# Fitting an antibody to an acidic loop of a DUF4174 protein

One glutamate stood out at this site: it lay on an acidic loop, with an antibody serine, threonine, histidine and arginine gathered around it. It belonged to the target, a DUF4174 domain-containing protein from Algoriphagus, possibly shown here as just one domain.

Target sequence: MIRLGIIGLVLVTWILQAEQGMELKDFRWENRVLILRDVQLGEINEDDFKERKLVYVQFLSDTLSATNFEGEIEPESFKEFLDIRPTENWFLIGLDGGLKSKGSKLPKISDIFRIIDAMPMRQSEMRKGKKDGKF

Starting antibody Fv: VH: EVQLVESGGGLVQPGGSLRLSCAASGYDFSDSTHHWVRQAPGKGLEWVARVDAKRGKTSYNQKFKGRFTLSVDNSKNTAYLQMNSLRAEDTAVYYCARHQLRWWGQGTLVTVSS VL: DIQMTQSPSSLSASVGDRVTITCRSSQSDKYKKYSRSSHWYQQKPGKAPKLLIYTTNILKSGVPSRFSGSGSGTDFTLTISSLQPEDFATYFCSQKFRFSWTFGQGTKVEIK

Co-folded model of the target and the binder:
Amino acid sequence: MIRLGIIGLVLVTWILQAEQGMELKDFRWENRVLILRDVQLGEINEDDFKERKLVYVQFLSDTLSATNFEGEIEPESFKEFLDIRPTENWFLIGLDGGLKSKGSKLPKISDIFRIIDAMPMRQSEMRKGKKDGKF
Amino acid sequence: EVQLVESGGGLVQPGGSLRLSCAASGYDFSDSTHHWVRQAPGKGLEWVARVDAKRGKTSYNQKFKGRFTLSVDNSKNTAYLQMNSLRAEDTAVYYCARHQLRWWGQGTLVTVSS
Amino acid sequence: DIQMTQSPSSLSASVGDRVTITCRSSQSDKYKKYSRSSHWYQQKPGKAPKLLIYTTNILKSGVPSRFSGSGSGTDFTLTISSLQPEDFATYFCSQKFRFSWTFGQGTKVEIK
């Protein structure tokens, strides 16, 4: 390896490690993900999304336009997901990274919540919240 | 309610150092991204840096490369801005903010004067 | 290297006027895969910036409906449909490139 390049290698390493955004796969076991193509959610109830560990990632005209994720999104993995699925405009990804529901016309957000609230992991989360005084 | 409270500003001589703190409450600090933004007297807003509190990943405005370091302490719900080699042009109000600059503190004044 | 240009830099207007402020960013082609959206802030002397609109067109709760935002790509607009006395302030746009942020230089709105 390059001996004189230790300082130079450190500088390159710092640049390469500076920042990387979340890819779709990085949300597995972190968040449920709602992917949107050419539809807009508008203002959301942040607590309802947080309670369900729900992140949305919205694309308009092939461009990332909105998300409630407080970090940074790496859009290419989401665009790759969308490119091979051209007929739907919304996709619900579960905590395990699996596609749980999809469609062309985005239903009311309450319908998305109902799908999530029926999941076994979500029902366990709600029972734990009741015991802790949250529900 | 979300609150961000900056502290640690004050008068410092050129070449000196100062550490700013941003104490946060009312949200999950470790699941958020935190920023510093500054405003020189009579001037516009200038983004300084951000940190992903969960992952410790940082990004800086290249203007401040090597002089300013942003860090977090998740156990204290606090972000820090370490400023070294301060110059007169670093005189500004320093704001902390979070979540894509959607929530802001009230700022802390840093004056660099000889 | 993203630069934001607000237009106009200042304006004088009367109560009831419609006010339009534009914000343009440079270098859209280089960064087109990283979406642009704009946030709009109001700032009064001695105060922190106050968020009005986020994600281009979403009105923050508690902000009057006379404020609206629009735009896409590199071009964004803030509109005040009927200017009120409390709206005299400086307005800033912001835009994100990947992990960094840039602000416009500001637009001062003064009473005529």

All structures were modelled, and each outcome came from comparing predictions, with nothing measured. Numbering is sequential along each chain. H: and L: mark the antibody's heavy and light chains, and residues without a prefix are the target's.

The glutamate was E70, which formed a salt bridge with H:R98 and hydrogen bonds with H:S32 and H:T33. Nearby, E72 paired with L:K96 and E74 with L:R98. The site also included the E19–M22 loop, the T63–T67 strand and the helix residue E46. Each mutant was made from the running best and compared with it.

## The E19–M22 loop

L:F99W came out behind in the prediction and was dropped. The phenylalanine, in CDR-L3, had rested against E19, Q20, G21 and E72. The mutant could not be placed reliably, so no new contacts explained the loss.

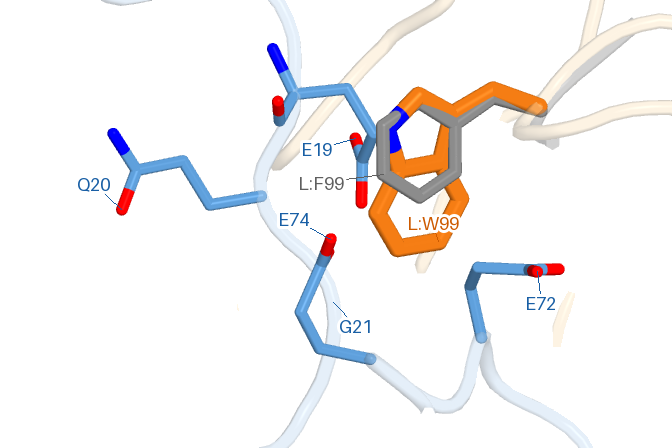
L:F99W overlaid on the earlier pose near E19–G21, E72 and E74, with the old side chain gray, the new one orange and target residues blue. In every panel, a dashed line is a polar contact in that particular model; the text counts only contacts that most of the models share.

H:K57W was expected to be a stronger binder and became the running best. The lysine in CDR-H2 had only grazed A18 and Q20, whereas tryptophan lay against Q20, G21 and M22 and hydrogen-bonded to Q20. Its flat ring probably suited the backbone left exposed at the glycine. Elsewhere, H:R50 gained a hydrogen bond to the Q20 backbone, and L:K33 a salt bridge with E76.

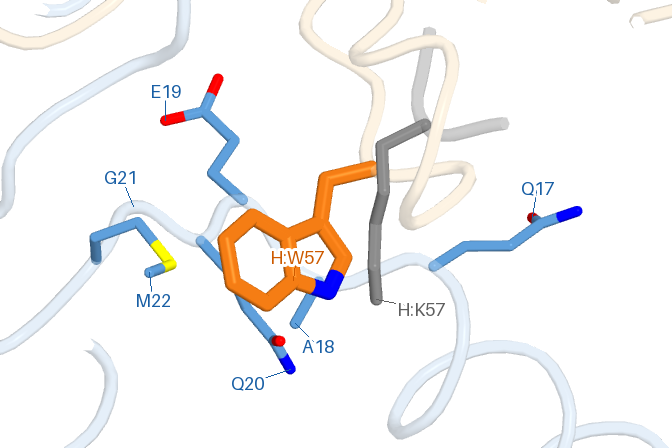
H:K57W beside target residues Q17–M22.

H:R50L/L:K33N/L:F99Y scored far below the running best and was discarded. It removed the side chains behind those new Q20 and E76 contacts and added a hydroxyl to the CDR-L3 ring. Losing positive charge against an acidic surface may have hurt, but no dependable structure emerged, and no single change could be blamed.

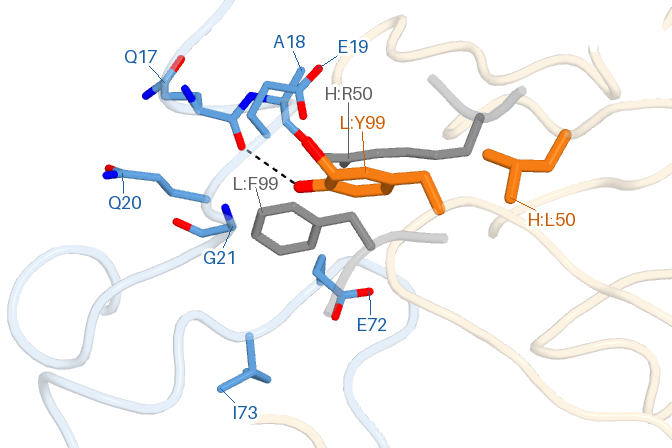
L:F99Y and H:R50L with Q17–G21, E72 and I73.

## The strand and the glutamate loop

H:T58S/H:Q100E/L:S37I gave a predicted gain, and all three changes were carried forward. In CDR-L1, isoleucine packed against S65, which serine had scarcely reached, plausibly filling space beside the strand. H:S58 remained peripheral, while H:E100 gave up the glutamine's hydrogen bond to the G71 backbone and merely brushed T67. New hydrogen bonds formed to E72 and L64, although the H:K54 salt bridge with E30 disappeared. The credit could not be divided.

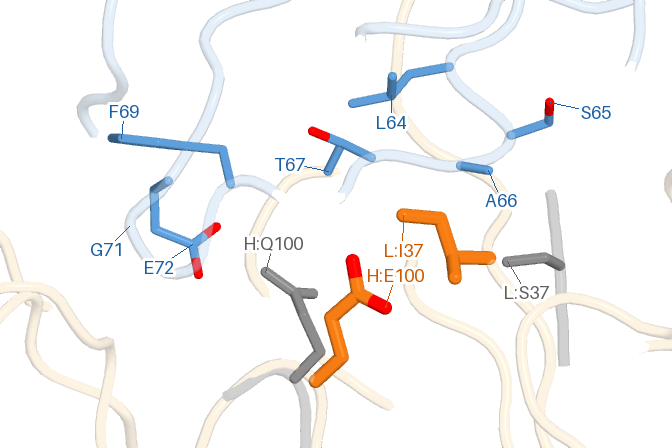
L:S37I and H:Q100E near L64–T67, F69, G71 and E72.

A large predicted loss followed H:R98Y/H:R102M/L:F99Y, which was set aside. In CDR-H3, H:R98 had paired with E70, while H:R102 had lain at the fringe of E46. Neither replacement could form a salt bridge, a possible reason why the model found no convincing arrangement. However, L:F99Y was also present, as in the previous large loss, and might have contributed to both.

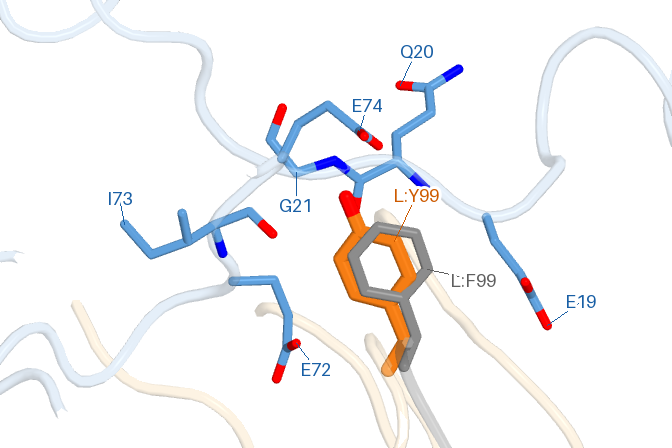
L:F99Y overlaid on the earlier pose beside E19–G21 and E72–E74.

H:S32K/H:E100H/L:Y34S was expected to be a weaker binder and was not kept. Lysine in CDR-H1 formed salt bridges with E46 and E70, and histidine bonded to the F69 backbone. But the antibody shifted: L:S34 lacked the tyrosine's backbone bond with L64, and H:T33 rearranged its bonds to E70 and lost the one to E72. The new charge pairs apparently did not compensate.

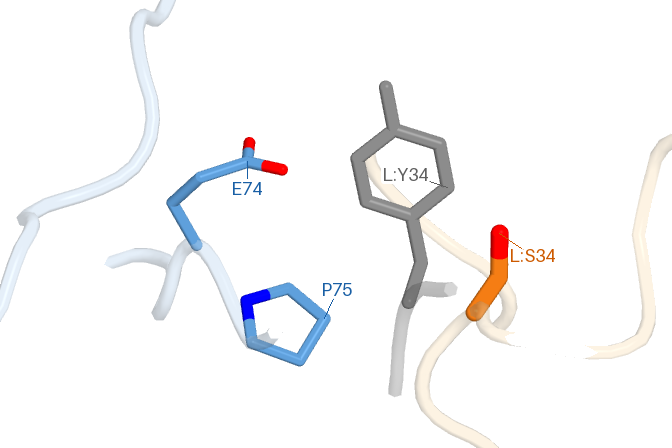
L:Y34S near E74 and P75.

H:H99Y/L:F99W came out ahead in the prediction and became the running best. Histidine in CDR-H3 had packed on E70; tyrosine did too, but also reached N68 and hydrogen-bonded to its backbone. The tryptophan contacted Q20, E72, I73 and E74, lying further along the acidic loop than phenylalanine had. Since L:F99W alone had been a predicted loss earlier, either its effect depended on its surroundings or the tyrosine outweighed it.

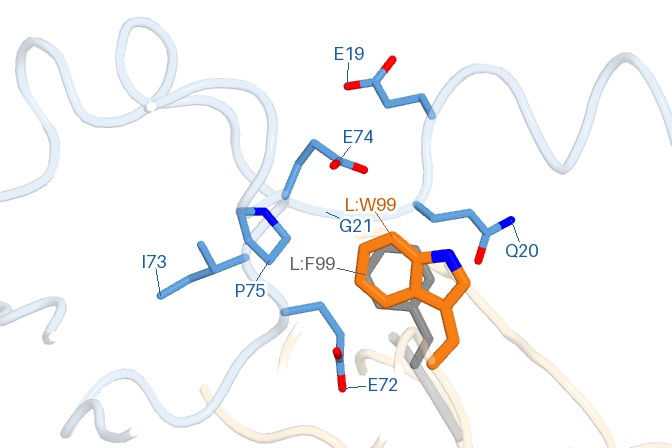
L:F99W with E19–G21 and E72–P75.

## CDR-H1 and CDR-H2 around E70–E72

H:S32R scored below the running best and was rejected. Arginine replaced the serine's hydrogen bond to E70 with a salt bridge, but approached the target's positively charged K50. H:D31 lost its backbone bond with G71, H:T33 let go of E72, and H:E100 came close to the like charge of E72.

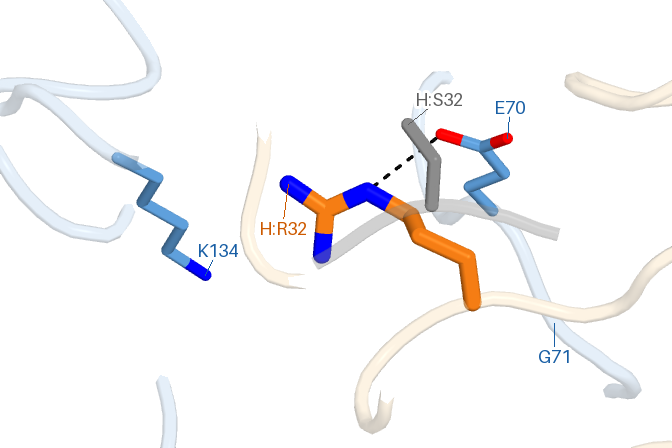
H:S32R with E70, G71 and K134.

H:S32K on its own was also a predicted loss and went no further. Lysine lay against E70 without a salt bridge or the serine's hydrogen bond. The same G71 and E72 bonds vanished, as did the H:Y99 bond to N68. Together, these mutants suggested that a long side chain here disturbed its neighbours' fit, even when its charge complemented E70.

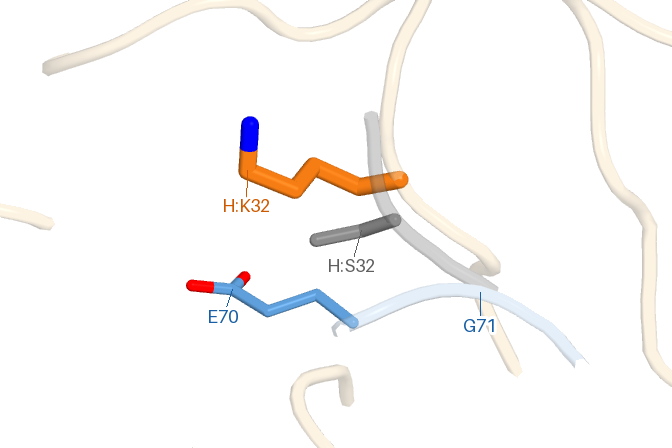
H:S32K beside E70 and G71.

H:D52E/L:T55L scored about level, leaving the running best in place. The longer acid in CDR-H2 exchanged a hydrogen bond to the E72 backbone for packing on G71 and E72. In CDR-L2, leucine sat against A66 just as threonine had. The changes were either individually neutral or offset each other.

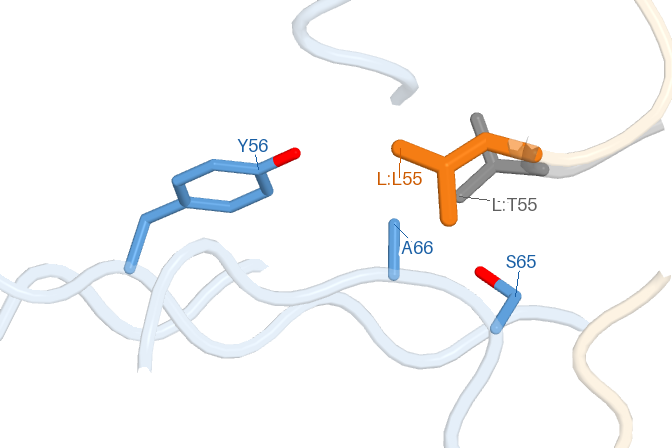
L:T55L near Y56, S65 and A66.

H:S32Y/H:D52N fell far behind in the prediction and was abandoned. The original residues had hydrogen-bonded to E70 and the E72 backbone, respectively, and the mutant yielded no trustworthy complex. Crowding by tyrosine would fit the other results at H:S32, although the asparagine's part was unknown.

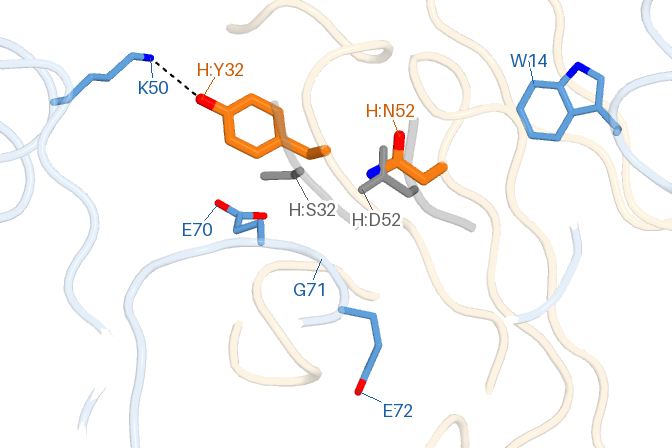
H:S32Y and H:D52N with W14, K50 and E70–E72.

## CDR-L1 and CDR-H3 along the strand

L:Y34F made no appreciable difference to the prediction and was not adopted. Both residues bonded to L64 through the backbone, which needs no side-chain hydroxyl. New contacts from H:Y99 to E46 and from L:K33 to D62 brought no net benefit.

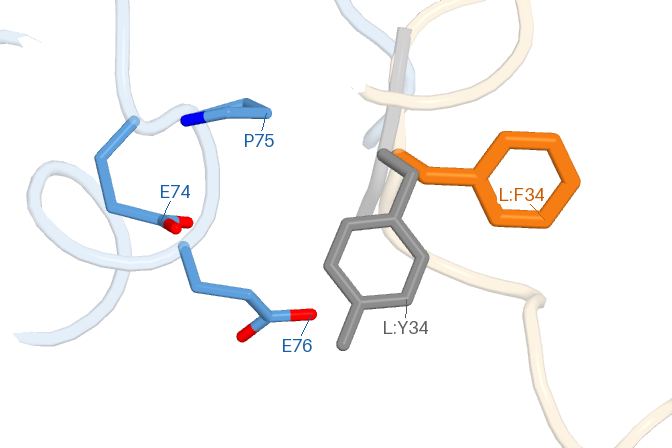
L:Y34F beside E74–E76.

H:E100Q was expected to be a stronger binder and took over as the running best, restoring the starting residue. Where glutamate had hardly reached T67, glutamine hydrogen-bonded to its backbone. H:Y99 also engaged E46, and L:I37 packed on L64. An amide can donate a hydrogen bond and adds no negative charge near the acidic loop, which probably explained the gain. The earlier triple mutant may thus have advanced despite H:Q100E.

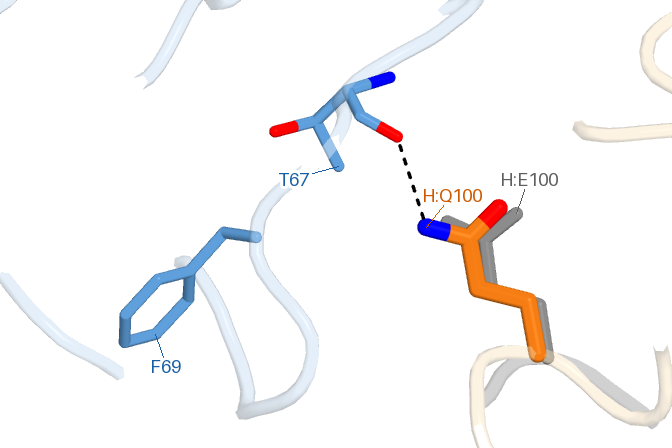
H:E100Q with T67 and F69.

H:Y99K produced a large predicted loss and was discarded. Tyrosine had packed on E46, N68 and E70, hydrogen-bonding to E46 and the N68 backbone. Lysine made a salt bridge with E46 and still touched E70, but lost N68. A flexible charged chain seemed a poor substitute for a ring spanning helix and loop.

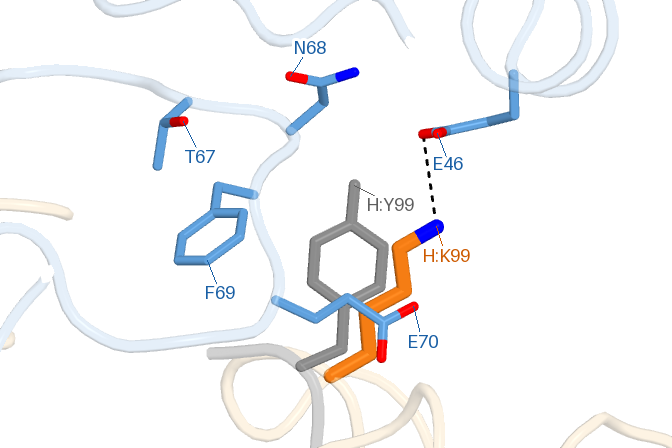
H:Y99K with E46 and T67–E70.

## The assembled interface

The best design overall carried H:K57W/H:T58S/H:H99Y/L:S37I/L:F99W. It scored far above the start, with a confidently modelled interface.

Final sequence: VH: EVQLVESGGGLVQPGGSLRLSCAASGYDFSDSTHHWVRQAPGKGLEWVARVDAKRGWSSYNQKFKGRFTLSVDNSKNTAYLQMNSLRAEDTAVYYCARYQLRWWGQGTLVTVSS VL: DIQMTQSPSSLSASVGDRVTITCRSSQSDKYKKYSRISHWYQQKPGKAPKLLIYTTNILKSGVPSRFSGSGSGTDFTLTISSLQPEDFATYFCSQKFRWSWTFGQGTKVEIK

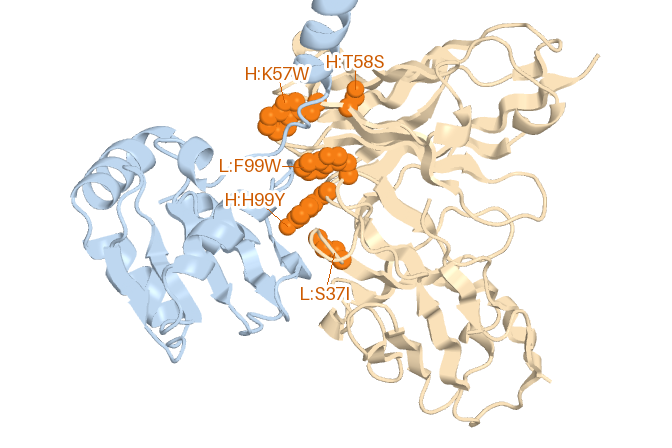
The final complex, with the target pale blue, the binder pale orange and side chains that differ from the start as orange spheres.

The predictions favored an interface centred on E70 and E72. Positive side chains met the target's acids: H:R98 at E70, H:R50 and L:K96 at E72, and H:R102 at E46, although none was tested alone. Small polar H:S32 and H:T33 supplied close hydrogen bonds.

Around this core, the model preferred tryptophan at H:57 over Q20–M22, tyrosine at H:99 between E46 and N68, and neutral glutamine at H:100 beside T67. Hydrophobic L:I37 on the strand and aromatic L:W99 between the loops fitted the final design, though each was adopted only alongside other changes.

The predictions argued against long or bulky residues at H:32, an acid at H:100, lysine at H:99, and combinations that removed arginines while introducing L:F99Y. Even on this acidic surface, an added salt bridge did not offer a predicted gain when it came at the cost of packing and backbone hydrogen bonds.